# Fitting a nanobody to the strands and loops of a MaoC-like protein

How do you grip a surface where small polar side chains, a few greasy ones and charges of both signs sit close together? A binder has to cover the nonpolar parts while giving partners to the polar groups it takes out of water. That is the problem posed by this site on a bacterial MaoC-like domain-containing protein. All structures and effects on binding described here come from computation, not experiment.

Target: MSLNASDLKEGTTHSARLVEDLKRTQIVQYAGSSGDYNPIHTDELFATQAAGYPGVFAHGMLTMGMTGKMLTDYVGDGRLTKFGVRFTNQVWPGDDLDSTATFENMEDVDGETLANFEVTTINQDGAVVLKGYAQARVD

Starting nanobody: QVQLVESGGGLVRTGGSLRLSCAASGSDFGNSDMKWYRQAPGLQREWIATIITKYTKFYASSVEGRFTGSRENEETVYLYLNNLEPEDTAVYYCEVYIEATRKSYWGQGTQVTVSS

Folding the sequences together gives this model.
């Protein structure tokens, strides 16, 4: 199912719970699939003793990937034309993440209607961990 | 200098409603996230809501469906508390992080007391 322009108006939002109680094994799985074995994500002793963090934390790209899944579930596969983010806080094992896409405006480009969204992902403490934008082709 | 002032707290019976407000001054708040927290005696401070824009809002599961935040301008946010229960008794705080100073600023809090 694809998203229709007629379903989008000022104030339209779409939200989803991305993960509950993020597991260290999910971070390890992402390290394997991405090839990003930076020890701040994978080695508790390095993260705490050498890097000075309270522990290992998720790759920013894991959080972006989960947020991106929410977006593609919403707009339809193959419809997302832009997706850009800034990572604004670390995501830790045990975190719950929620994300919201908020419709901003539309534009017509080469006969296609493109919807623009603000994207925000927060943790269980209300801290924003990811902020950005998305653009999608709509019908 | 950045200042936040909460108001609107009070004593209310179970099932009642209140509107809290937070007035911010001393900076540009246009891109800031304004948040509500509460703290009951002897407990840790609890996040309640993050109000980013008129439309982009997040709520803690403990209050979702009962509390509604609003932000009509950059300097003022509201928190509408509905169907209040005794466990909602707490001091309610607003908070903002200002990127230019890299600091969080907090109000003094407003007391909400829910009687049975």
């Amino acid at each position: 199912m694809s998203l229709n322009a007629s379903d989008l108006k000022e104030g339209t939002t779409h939200s989803a719970r991305l993960v509950e109680d993020l597991k260290r094994t999910q971070i390890v799985q992402y390290a394997g699939s991405s090839g990003d074995y930076n020890p701040i994500h994978t080695d508790e002793l390095f993260a705490t003793q050498a890097a000075g963090y309270p522990g290992v934390f998720a790759h920013g790209m894991l959080t972006m990937g989960m947020t991106g899944k929410m977006l593609t579930d919403y707009v339809g596969d193959g419809r997302l034309t832009k997706f850009g983010v800034r990572f604004t806080n670390q995501v830790w094992p045990g975190d719950d993440l929620d994300s919201t896409a908020t419709f901003e405006n539309m534009e017509d480009v080469d006969g296609e209607t493109l919807a623009n969204f603000e994207v925000t992902t927060i943790n269980q403490d209300g801290a924003v961990v990811l902020k950005g934008y998305a653009q999608a082709r709509v019908d | 200098q950045v200042q936040l002032v909460e108001s609107g707290g009070g004593l209310v019976r179970t099932g009642g409603s209140l509107r809290l407000s937070c007035a911010a001054s001393g900076s540009d708040f246009g891109n800031s996230d304004m948040k509500w927290y509460r703290q009951a005696p002897g407990l840790q401070r609890e996040w309640i809501a993050t109000i980013i824009t008129k439309y982009t809002k997040f709520y803690a599961s403990s209050v979702e469906g009962r509390f509604t935040g609003s932000r009509e301008n950059e300097e003022t946010v509201y928190l509408y508390l509905n169907n209040l229960e005794p466990e909602d008794t707490a001091v309610y705080y607003c908070e903002v992080y200002i990127e230019a100073t890299r600091k969080s600023y907090w109000g003094q809090g407003t007391q909400v007391t829910v009687s049975s």

Numbering runs sequentially along each chain, without an antibody scheme. At the start, the binder's CDR2 does much of the touching. Its Thr50 hydrogen-bonds to the backbone of target Gly126, Ile52 rests on target Thr120, Tyr55 reaches target Glu10, Thr56 hydrogen-bonds to target Thr102, and Phe58 lies across the strands. Framework Trp47 covers target Ile122 and the following loop, while Asp33 in CDR1 pairs with target Lys131.

Every swap is in the binder, and each mutant is compared with the working design, the best one so far.

## 1. Phe58 to Trp

Phe58 contacts target Asp98, Ser99, Thr100, Thr120 and Ile122. With Trp here, predicted binding is greatly reduced, and the model finds no reliable way to dock the mutant. The larger indole may not fit where the phenyl ring lies. Phe stays.

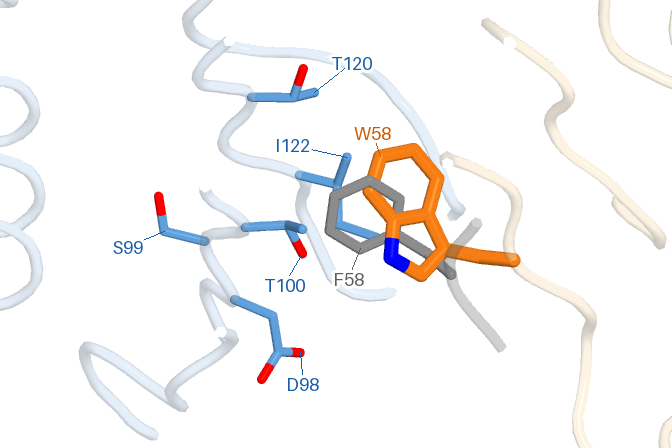
Phe58 to Trp beside target Asp98, Ser99, Thr100, Thr120 and Ile122, with the old side chain gray, the new one orange and target residues blue. In every panel, a dashed line is a polar contact in that particular model; a bond that most other predictions lack is treated as absent in the text.

## 2. Thr53 to Ser

Thr53, in CDR2, has no consistent contact with the target. Ser is predicted to boost binding and enters the working design. It only grazes target Glu118, which hardly explains the gain. Losing a methyl group perhaps lets the loop settle more comfortably.

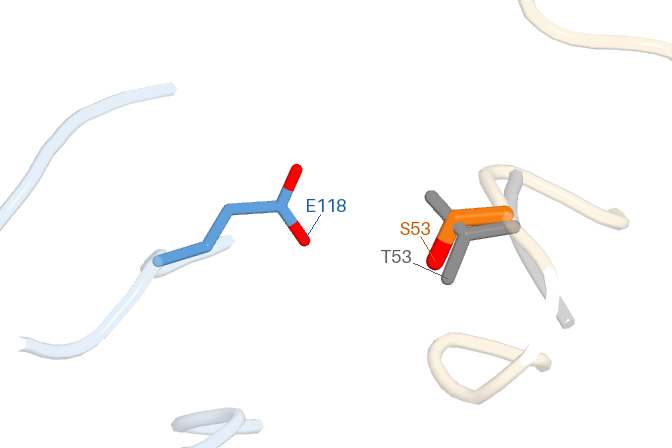
Thr53 to Ser, with target Glu118.

## 3. Tyr55 to His

Tyr55 hydrogen-bonds to target Glu10 and leans against Glu10 and Gly11. With His, predicted binding is essentially unchanged. The same contacts remain, so a smaller flat ring that can donate a hydrogen bond seems able to do the job. The working design keeps Tyr.

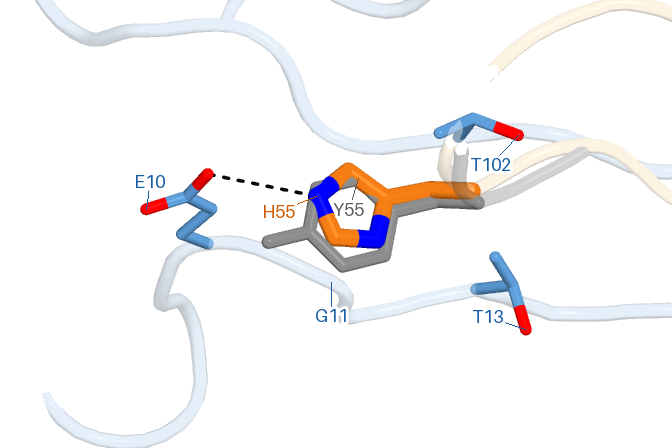
Tyr55 to His, with target Glu10, Gly11, Thr13 and Thr102.

## 4. Asp33 to Leu

Asp33 forms a salt bridge with target Lys131. The Leu mutant is far less likely to bind, by the model. Leu touches target Val128 but offers nothing to the lysine's charge, and a little nonpolar contact is apparently poor payment for the ion pair. Asp is retained.

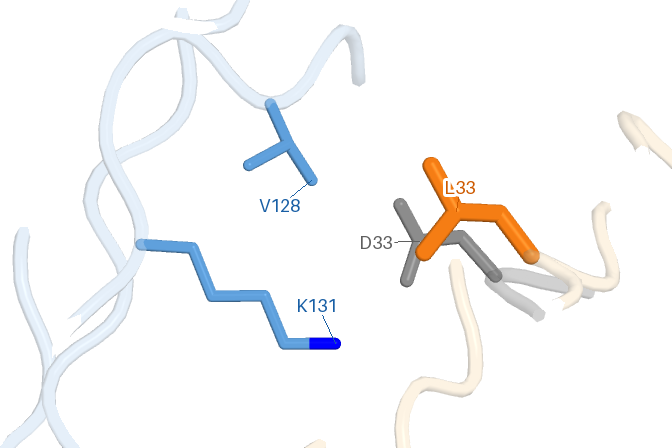
Asp33 to Leu, with target Val128 and Lys131.

## 5. Ser53 to Tyr

Ser53 just brushes target Glu118. Tyr comes out far behind in the prediction and is dropped. For all its size, the ring makes no lasting target contact, which suggests that it has no useful place to sit.

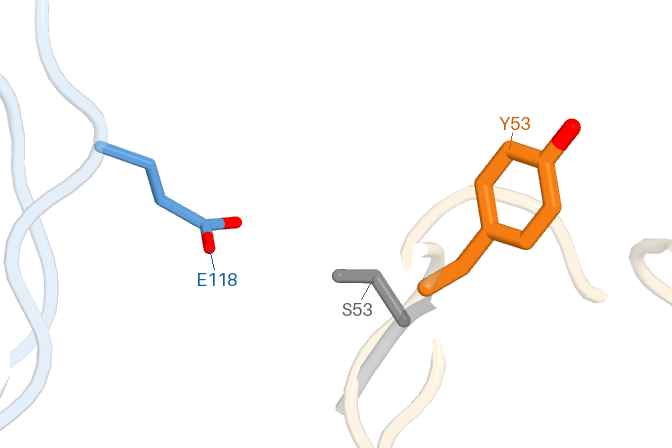
Ser53 to Tyr, with target Glu118.

## 6. Tyr55 to Arg

Tyr55 lies against target Glu10 and Gly11, hydrogen-bonding to the glutamate. Arg is computed to be strongly unfavorable, and no dependable complex emerges. You might expect Arg to pair with Glu10, but Tyr and His both supply a compact ring, which a long, flexible cation may be unable to replace. Tyr remains.

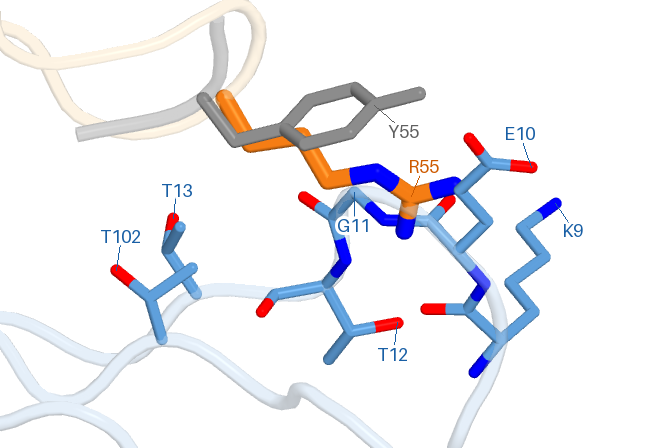
Tyr55 to Arg, laid onto the earlier design's pose, with target residues Lys9 through Thr13 and Thr102.

## 7. Lys103 to Glu

Lys103, in CDR3, makes no regular contact with the target. The charge reversal is predicted to boost binding and is carried forward. Glu103 does not engage the target either, but binder Glu99 gains a salt bridge with target Lys131. The effect is probably indirect: a more negative CDR3 may sit better near target Arg86 and Lys131.

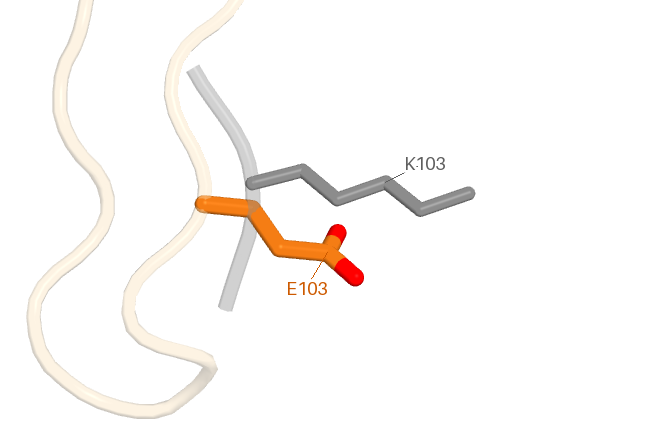
Lys103 to Glu, with no target residue close enough to be drawn.

## 8. Glu99 to Val

Binder Glu99 rests against target Arg86 and Thr88 and forms salt bridges with Arg86 and Lys131. Val is predicted to diminish binding, so Glu stays. Only a glancing contact with Lys131 is left, presumably because Val has neither the reach nor the charge to engage these basic residues.

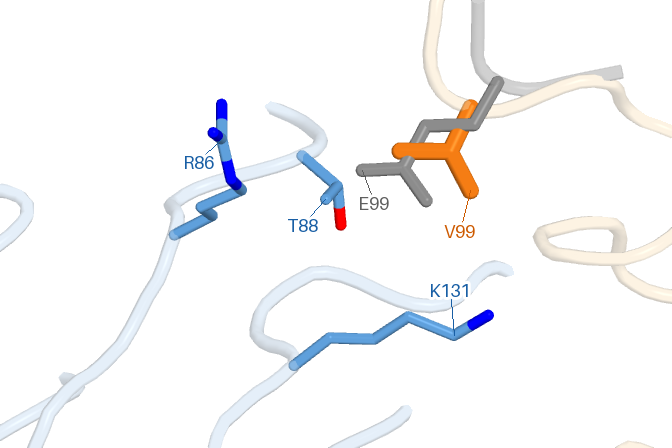
Glu99 to Val, with target Arg86, Thr88 and Lys131.

## 9. Tyr97 to Pro and Arg102 to Lys

In CDR3, Tyr97 lightly touches target Thr88, while Arg102 has no persistent contact. The double mutant comes out ahead in the prediction, and both swaps join the working design.

Pro97 makes no steady contact, but Lys102 hydrogen-bonds to the backbone of target Thr88. Elsewhere, binder Lys35 now meets target Gly126 and hydrogen-bonds to its backbone, and binder Ile52 touches target Lys131. Binder Glu99 loses its bridge to Lys131, and Asp33 loses a contact with target Val128. Pro may reshape CDR3 and reseat the nanobody, but the credit cannot be divided between the swaps.

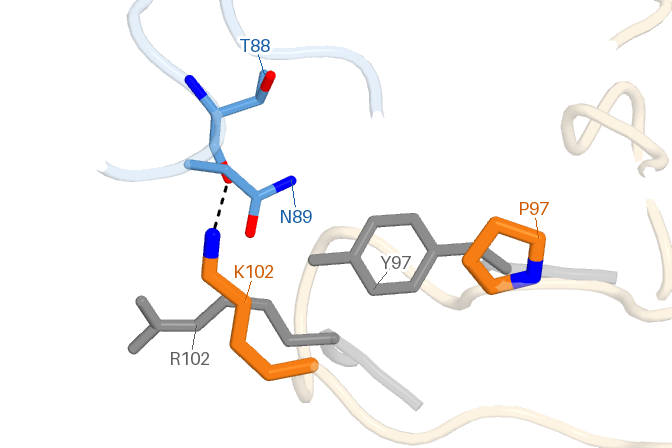
Tyr97 to Pro and Arg102 to Lys, with target Thr88 and Asn89.

## 10. Ser53 to Tyr, with the altered CDR3

Ser53 still only skims target Glu118. Tyr is again computed to be strongly unfavorable, this time without a trustworthy bound arrangement. The same result in two backgrounds points to a local problem, plausibly crowding. Ser is kept.

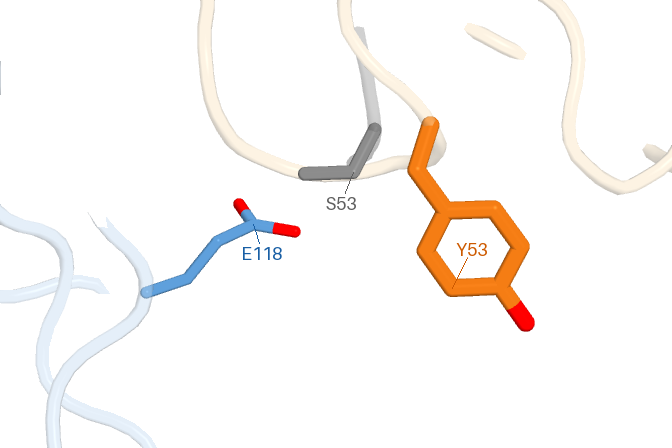
Ser53 to Tyr, laid onto the earlier design's pose, with target Glu118.

## 11. Tyr55 to Leu and Phe58 to Leu

Tyr55 holds target Glu10 and Gly11, and Phe58 covers target Ser99, Thr100, Thr120 and Ile122. Predicted binding is sharply reduced, and neither swap is adopted.

Leu55 sits against target Glu104 and Glu118 instead, while Leu58 keeps all its predecessor's contacts except Ser99. Binder Ser53 gains a hydrogen bond to target Glu118, and Ile52 leaves target Lys131. CDR2 seems to shift without its two rings, though either swap could be responsible.

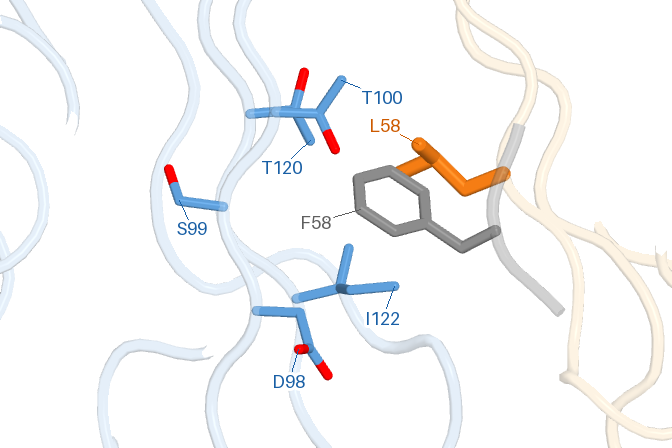
Phe58 to Leu, with target Asp98, Ser99, Thr100, Thr120 and Ile122.

## 12. Glu99 to Gln

Binder Glu99 now touches target Arg86 and Thr88, with a salt bridge to Arg86 alone. The Gln mutant is less likely to bind, by the model, and is set aside. Gln holds no steady contact, and the Lys35 hydrogen bond to target Gly126 and the Ile52 contact with target Lys131 both disappear. Since Gln is nearly the shape of Glu, charge is probably what matters.

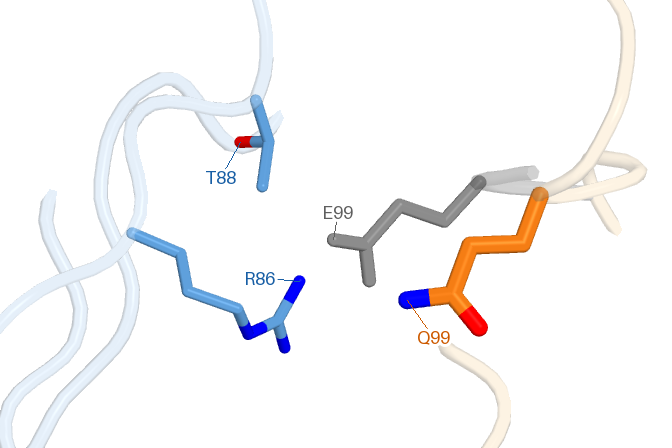
Glu99 to Gln, with target Arg86 and Thr88.

## 13. Ser53 to Phe

Ser53 sits at the edge of contact with target Glu118. Phe is predicted to diminish binding severely, and the model cannot place the mutant with confidence. Phe lacks the hydroxyl of Tyr yet fares poorly too, so ring bulk is the likely shared problem. Ser stays.

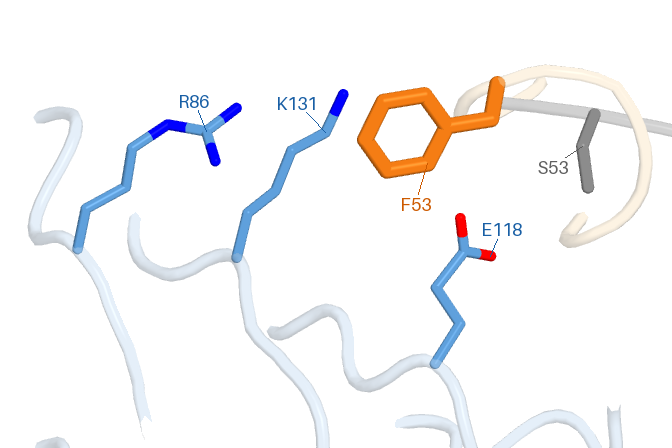
Ser53 to Phe, laid onto the earlier design's pose, with target Arg86, Glu118 and Lys131.

## 14. Glu99 to Val, with Pro97 and Lys102 present

Binder Glu99 pairs with target Arg86 and lies against Thr88. In this background Val comes out far behind in the prediction and is discarded. It makes no sustained contact, and binder Ile52 again loses target Lys131. As with Gln, the Arg86 salt bridge appears to help seat neighboring parts of the interface.

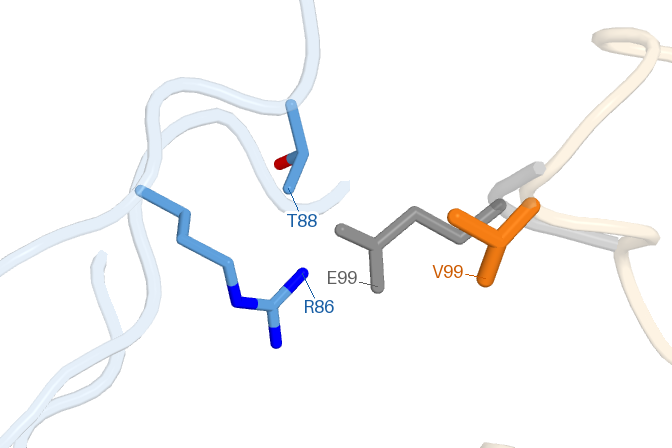
Glu99 to Val, with target Arg86 and Thr88.

## 15. Asp33 to Phe and Tyr55 to Ser

Asp33 pairs with target Lys131, and Tyr55 engages target Glu10 and Gly11. Together the swaps are computed to be highly unfavorable, leaving no credible docked structure, and neither is kept. Losing the acid echoes mutant 4 and losing the ring echoes mutant 6, but their shares cannot be separated here.

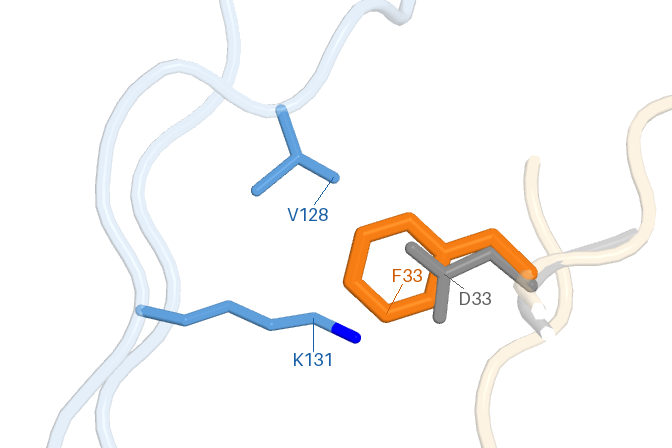
Asp33 to Phe, laid onto the earlier design's pose, with target Val128 and Lys131.

## The resulting design

The best design overall is mutant 9, carrying Thr53 to Ser, Tyr97 to Pro, Arg102 to Lys and Lys103 to Glu. Its predicted binding is greatly improved over the start, and its interface is modelled with confidence.

Final nanobody: QVQLVESGGGLVRTGGSLRLSCAASGSDFGNSDMKWYRQAPGLQREWIATIISKYTKFYASSVEGRFTGSRENEETVYLYLNNLEPEDTAVYYCEVPIEATKESYWGQGTQVTVSS

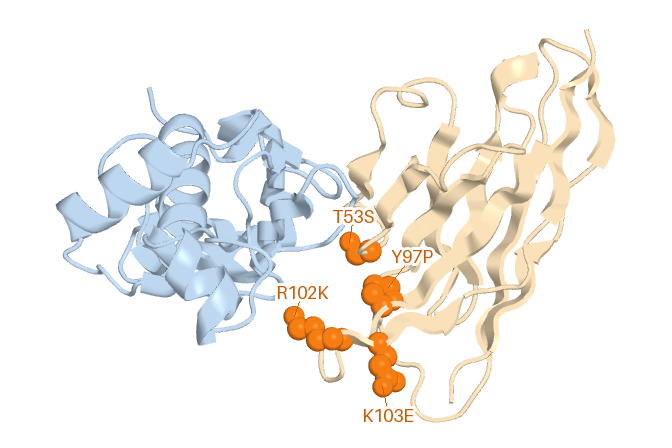
The whole final complex, with the target pale blue, the binder pale orange and the side chains that differ from the start as orange spheres.

## What this target wants from a binder

The predictions favor two acids facing the target's basic residues: binder Asp33 for Lys131 and binder Glu99 for Arg86. They also favor Phe at binder position 58, over target Thr100, Thr120 and Ile122, and a hydrogen-bonding ring, Tyr or His, at binder position 55 beside target Glu10.

Around these, the model has binder Trp47 and Ile52 supplying packing, Lys35 and Thr50 bonding to the backbone of target Gly126, and Thr56 bonding to target Thr102 and Glu118, though none of those binder residues was varied. In CDR3, the predictions favor Glu103, along with Pro97 and Lys102 taken as a pair. At binder position 53, small Ser does best.

The swaps to avoid, by the model, are those that neutralize either of the two acids, put an aromatic ring at 53, enlarge Phe58 to Trp, put Arg at 55, or replace both CDR2 rings with Leu.